An exposed tryptophan on a beta strand is the landmark of this site on 60S ribosomal protein L35a, with a second tryptophan in a loop nearby. The starting minibinder lays its second and third helices against this surface. Both the structures and the outcomes here come from computer prediction, with no assay behind them.

Target sequence: MSAPVRLHVKGTVLGYQRSREAQRPNRVLVRLPQVSSKDDARFYLGKRVAYYYKAQSKKHGSKLRVVWGKVTGVHGNSGVVRARFAKNLSPDSFAQTVRVFMWPSNL

Starting binder: SEEEEKELLRKLKKALIKLLKAAKKYVKGKSEEFEIDVFIYMAAVPRVKSLEEFRELRASVVMMVKQIKEELEAQSQ

The predicted pose of the binder on its target:
Amino acid sequence: MSAPVRLHVKGTVLGYQRSREAQRPNRVLVRLPQVSSKDDARFYLGKRVAYYYKAQSKKHGSKLRVVWGKVTGVHGNSGVVRARFAKNLSPDSFAQTVRVFMWPSNL
Amino acid sequence: SEEEEKELLRKLKKALIKLLKAAKKYVKGKSEEFEIDVFIYMAAVPRVKSLEEFRELRASVVMMVKQIKEELEAQSQ
């Protein structure tokens, strides 16, 4: 029996990354539950992140929506990373799942 | 040239989208997780700006298609 394809890990949006000069709602903290050290979290730097959700109505034939981002930094020592998304995320994203991919493979 | 690279990239993206559409049809109704994966990869293709980026994405798509076939064929056995 082969293992399932692991094209991504799932993370949880914790909230916005705060800045004293400007709040940017496209920058969020993401918990990666199987990551427990700073060194393990550094693996994800530069990796692509997708926040997906189901809308009430179809757009282009699908109820699914995706907002793309990337991991931009490591936050703390226990598996939280900073991510920047191409669009602002609403507070509805808090506690929701994102997919953090294993590509690009070597940045 | 840069114009030749852009045209090649366009052609390669079209080919990859065709593969992803076939995968979408294959996984429909069989696995929600794979349906989401295929959708996300389809959404990623237009964002690719270079041949190097394309090679990385295509490699991931090929890997996904292989795993989809293996897992869904195993379930039907």
């Amino acid at each position: 029996m082969s293992a399932p394809v692991r094209l991504h890990v799932k993370g949880t949006v914790l909230g916005y990354q705060r800045s004293r000069e400007a709040q940017r709602p496209n920058r969020v903290l993401v918990r990666l539950p199987q990551v427990s050290s700073k060194d393990d979290a550094r693996f994800y730097l530069g990796k692509r992140v997708a926040y997906y959700y189901k809308a009430q109505s179809k757009k282009h034939g699908s109820k699914l929506r995706v907002v793309w981002g990337k991991v931009t930094g490591v936050h703390g020592n226990s598996g939280v990373v900073r991510a920047r998304f191409a669009k602002n995320l609403s507070p509805d994203s808090f506690a929701q799942t994102v997919r953090v991919f294993m590509w690009p493979s070597n940045l | 040239s840069e114009e030749e690279e852009k045209e090649l990239l366009r052609k390669l993206k079209k080919a990859l989208i065709k593969l992803l559409k076939a995968a979408k049809k294959y996984v429909k109704g069989k696995s929600e997780e794979f349906e989401i994966d295929v959708f996300i990869y389809m959404a990623a293709v237009p964002r690719v700006k270079s041949l190097e980026e394309f090679r990385e994405l295509r490699a991931s798509v090929v890997m996904m298609v292989k795993q989809i076939k293996e897992e869904l064929e195993a379930q039907s056995q």

Each variant is compared with the baseline, the best design up to that point. Changes are always in the binder.

## Variant 1: positions 32, 43 and 64

With tyrosine in place of Glu32, proline in place of Ala43 and leucine in place of Met64, the prediction is about level, so the baseline stays. Position 32 gives up its salt bridge to target Lys54, Pro43 settles against target Val66, and Leu64 keeps the contact with target Leu7. Gains and losses may cancel.

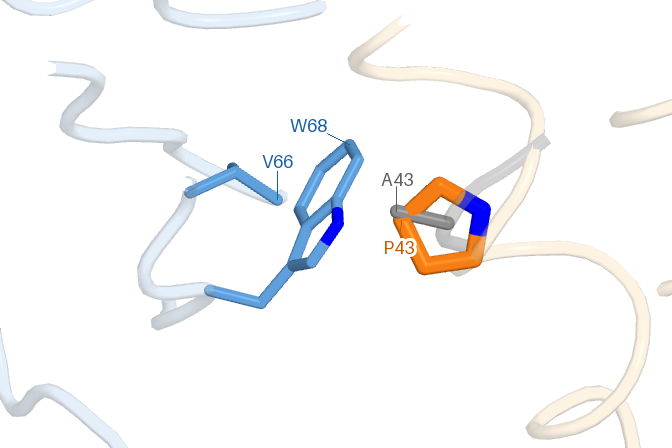
Proline in place of Ala43 near Val66 and Trp68, with the old side chain gray, the new one orange and target residues blue. These views use one predicted model apiece and draw its polar contacts as dashes; the description keeps to bonds found in a majority of the models.

## Variant 2: positions 33 and 39

Aspartate in place of Glu33 and valine in place of Phe39 are together predicted to be harmless, and are not kept. The shorter acid still pairs with target Lys10 and Arg99. Valine retains target Leu64 but loses Val66, a loss that new hydrogen bonds elsewhere may offset.

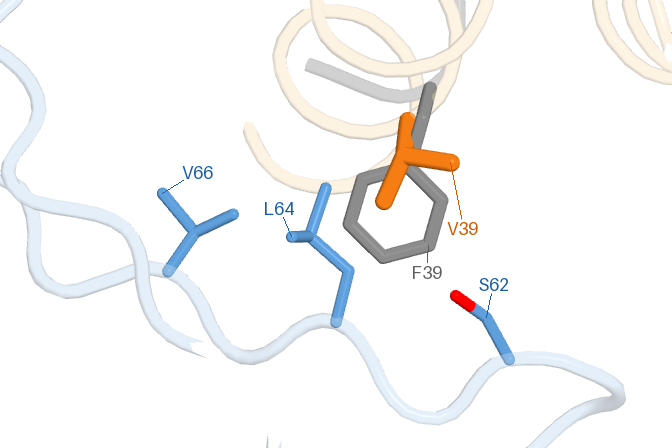
Valine in place of Phe39, with target Ser62, Leu64 and Val66.

## Variant 3: position 47

Isoleucine in place of Arg47 comes out ahead in the prediction and enters the baseline. The arginine, on helix 2, lay against target Trp68, while isoleucine touches both that ring and target Arg48. It probably offers a better nonpolar fit, and it removes a positive charge near a positive target residue.

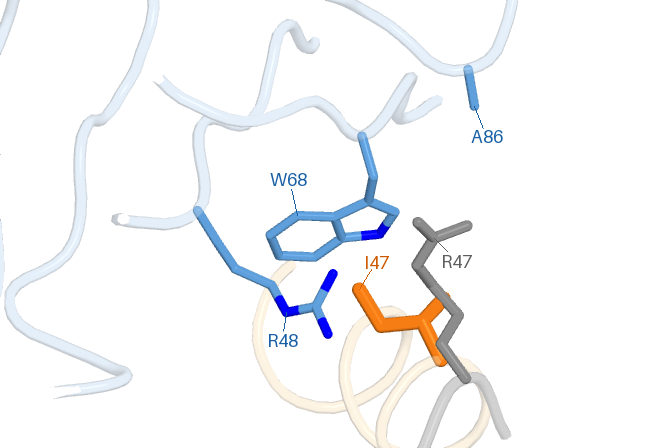
Isoleucine in place of Arg47, with target Arg48, Trp68 and Ala86.

## Variant 4: position 47

Histidine in place of Ile47 scores far below the baseline. It still meets target Trp68 but loses target Arg48, and binder Glu53 loses its salt bridge to that arginine. A flat, polar ring seems a poor substitute for the branched hydrocarbon.

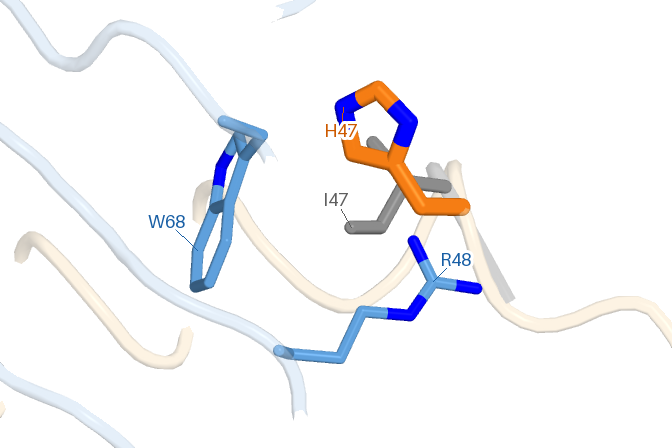
Histidine in place of Ile47, with target Arg48 and Trp68.

## Variant 5: position 47

For leucine in place of Ile47, the predicted effect is negative. Leucine also keeps target Trp68 and loses Arg48, while binder Ala43 slips off target Val66. Since the two side chains are isomers, shape appears to matter as well as hydrophobicity.

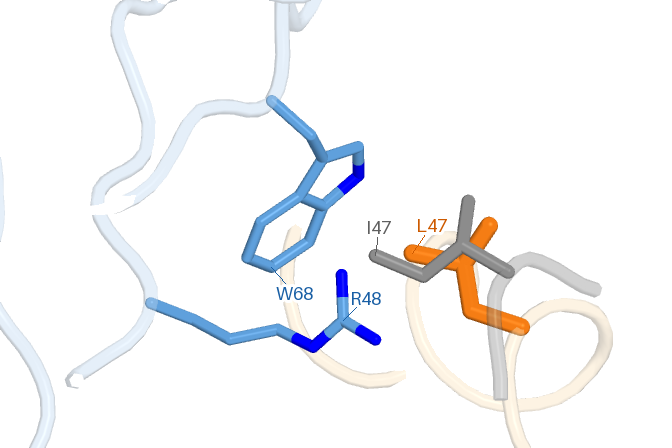
Leucine in place of Ile47, with target Arg48 and Trp68.

## Variant 6: positions 44 and 60

Isoleucine in place of Ala44, with tyrosine in place of Ser60, comes out behind in the prediction. Ile44 adds target Phe101 and Trp103 to its Trp68 contact, and Tyr60 reaches target Val5 and Leu7. However, binder Tyr41 leaves Trp103 and binder Glu53 loses target Arg48. The added bulk may displace neighbors, though neither change can be blamed individually.

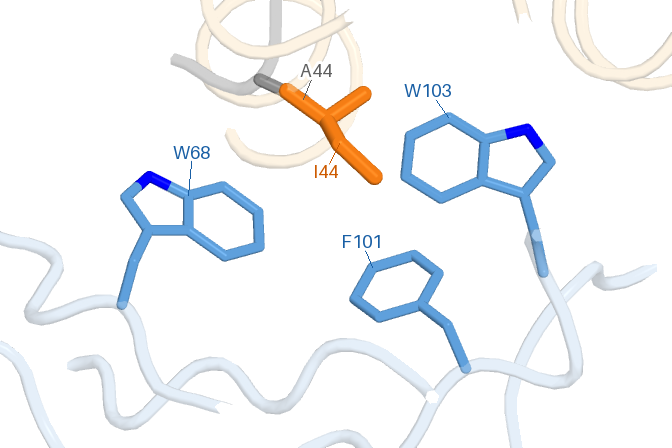
Isoleucine in place of Ala44, with target Trp68, Phe101 and Trp103.

## Variant 7: positions 39 and 57

With alanine in place of Phe39 and glycine in place of Leu57, the design is far less likely to bind, by the model, which cannot place it reliably on the target. Phe39 had covered target Ser62, Leu64, Arg65 and Val66, and Leu57 had rested against target Trp103. Stripping hydrophobic contact from both helices is a plausible cause, and glycine may also loosen helix 3.

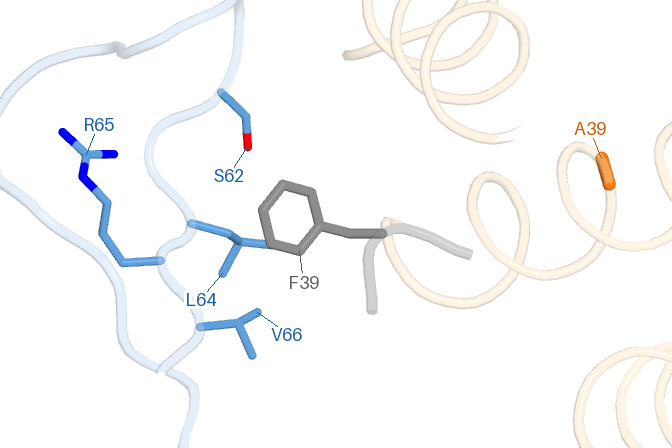
Alanine in place of Phe39, laid onto the earlier design's pose, with target Ser62, Leu64, Arg65 and Val66.

## Variant 8: positions 52 and 56

Lysine in place of Glu52 and aspartate in place of Glu56 are jointly predicted to be helpful, and both carry forward. Glu52, on helix 3, only grazed target Asn106, whereas lysine hydrogen-bonds to the backbone of target Ser105 and Leu107. Asp56 loses contact with target Trp103 but keeps both hydrogen bonds to Ser105. The pair may hold the target's tail better, although their contributions cannot be separated.

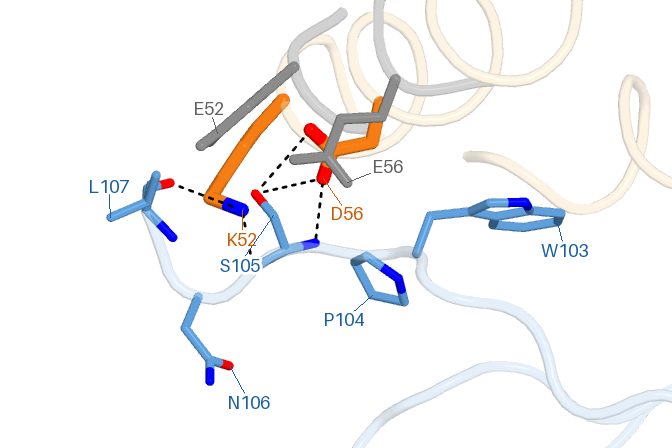
Lysine in place of Glu52 and aspartate in place of Glu56, with target Trp103 through Leu107.

## Variant 9: position 60

Glutamate in place of Ser60 is predicted to be harmful. Serine only brushed target Leu7 and Trp103, while glutamate presses against both and hydrogen-bonds to the Trp103 backbone. Binder Tyr41 loses its own contact with Trp103. Crowding, or partial burial of a charge, could outweigh the new bond.

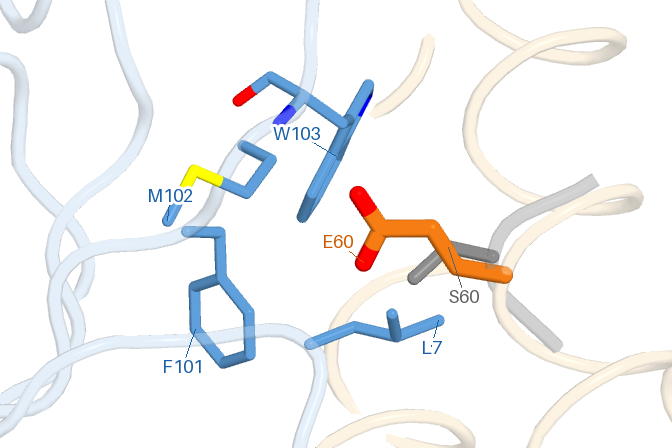
Glutamate in place of Ser60, with target Leu7, Phe101, Met102 and Trp103.

## Variant 10: position 46

Arginine in place of Pro46 makes no real difference to the prediction and is dropped. Neither residue has a lasting contact with the target, which fits a position outside the interface.

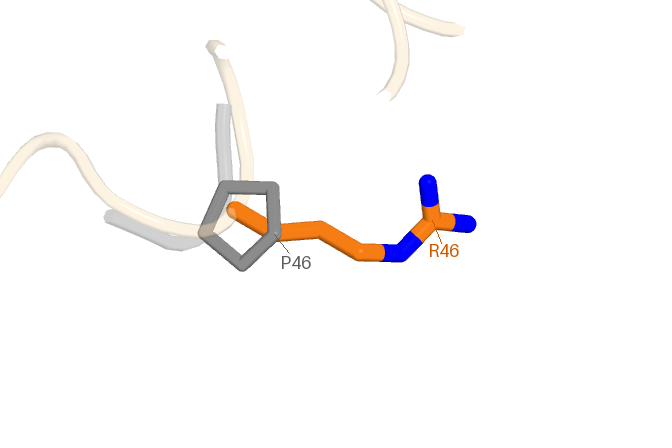
Arginine in place of Pro46, with no target residue close enough to draw.

## Variant 11: position 36

The predicted effect of serine in place of Ile36 is neutral, leaving the baseline as it is. Serine still touches target Tyr52 and swaps packing against target Arg99 for a hydrogen bond to it. Binder Phe39 also reaches Tyr52, perhaps making up for the lost bulk.

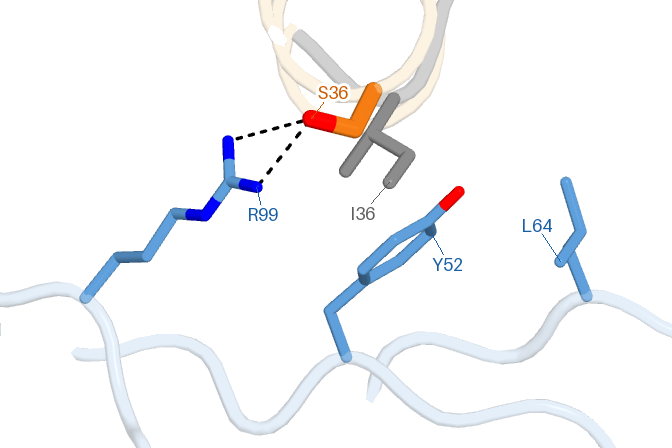
Serine in place of Ile36, with target Tyr52, Leu64 and Arg99.

## Variant 12: position 43

Serine in place of Ala43 scores above the baseline and is kept. It preserves the contact with target Val66 and adds two hydrogen bonds to target Trp68, one involving backbone. The hydroxyl likely supplies a polar partner at little cost in space.

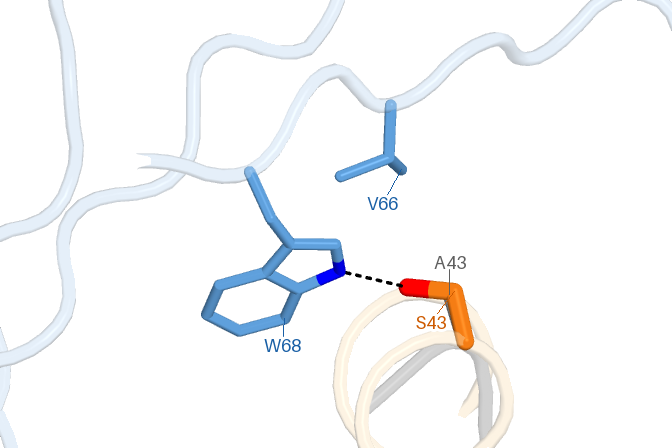
Serine in place of Ala43, with target Val66 and Trp68.

## Variant 13: position 60

Glutamate in place of Ser60, now on the baseline containing Ser43, comes out behind in the prediction. It again contacts target Leu7 and Trp103, with a hydrogen bond to the latter. This time binder Glu33 loses both salt bridges and binder Met64 leaves Leu7. The repeat suggests that glutamate itself fits poorly here.

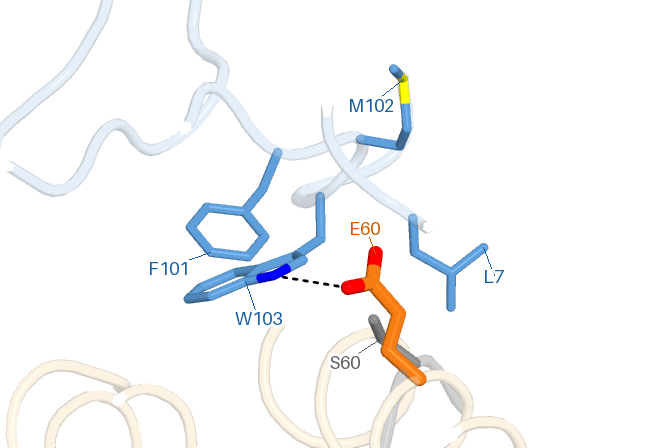
Glutamate in place of Ser60, beside target Leu7, Phe101, Met102 and Trp103.

## Variant 14: position 63

Isoleucine in place of Met63 scores about the same as the baseline and is not adopted. Both side chains lie against target Val5 and Leu7, so this loop seems to accept either hydrophobic shape.

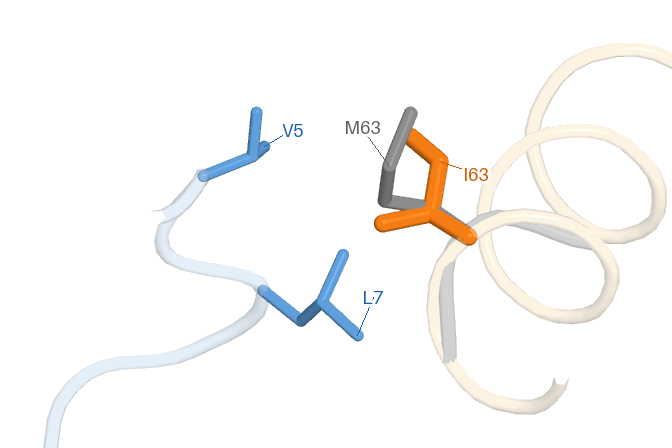
Isoleucine in place of Met63, with target Val5 and Leu7.

## Variant 15: positions 39 and 47

For tryptophan in place of both Phe39 and Ile47, the predicted effect is strongly negative. Trp39 gains target Ser62 and a hydrogen bond to the target Leu64 backbone, but loses Val66. Trp47 keeps target Trp68 and trades Arg48 for Ala86. Losing Arg48 echoes the histidine and leucine variants, but either large ring could be responsible.

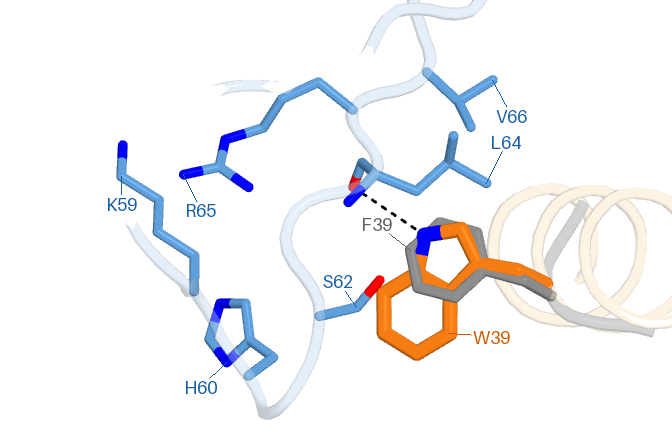
Tryptophan in place of Phe39, with target Lys59, His60, Ser62, Leu64, Arg65 and Val66.

## Variant 16: positions 6, 37 and 44

Glutamine in place of both Lys6 and Asp37, with glycine in place of Ala44, makes the design more likely to bind, by the model, and all three are kept. Position 6, on helix 1, stays clear of the target. Gln37 gives up the salt bridge to target Arg99, and Gly44 loses target Trp103 and only skims Trp68. These losses do not explain the improvement, and no single change can be credited.

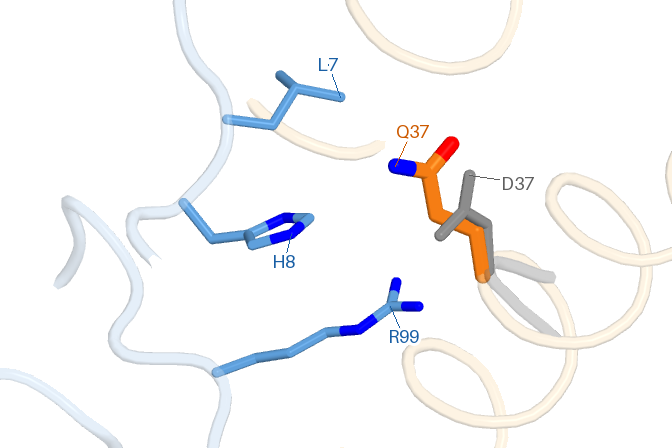
Glutamine in place of Asp37, with target Leu7, His8 and Arg99.

## The resulting design

That variant is the best overall, scoring far above the start with a confidently predicted interface. It carries Gln6, Gln37, Ser43, Gly44, Ile47, Lys52 and Asp56.

Final binder: SEEEEQELLRKLKKALIKLLKAAKKYVKGKSEEFEIQVFIYMSGVPIVKSLKEFRDLRASVVMMVKQIKEELEAQSQ

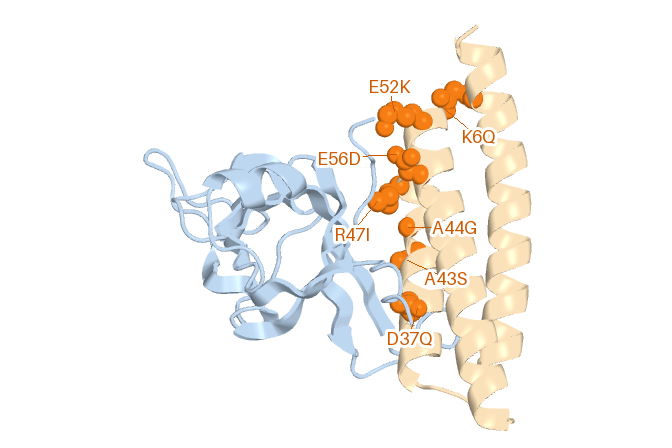
The final complex, with the target pale blue, the binder pale orange and side chains that differ from the start as orange spheres.

## What this target wants

On helix 2, the predictions favor isoleucine at 47, against target Arg48 and Trp68, and serine at 43 to hydrogen-bond with Trp68. Phe39 covers target Leu64 and Val66, and Ile40, never varied, contacts target Tyr52, Trp68, Arg99 and Phe101. Glu32 and Glu33 pair with target Lys54 and Arg99, while position 36 accepts either isoleucine or serine.

On helix 3, they favor Lys52 and Asp56 together, hydrogen-bonding to target Ser105. The best design also keeps Glu53 paired with target Arg48, Leu57 against target Trp103, and hydrophobic residues at 63 and 64 beside target Leu7.

The predictions argue against histidine or leucine at 47 and glutamate at 60. They also disfavor paired tryptophans at 39 and 47, enlarging 44 and 60 together, and cutting back 39 and 57 together. Small residues at 44 and 60 look the safer choice, since extra contacts there come with no predicted benefit.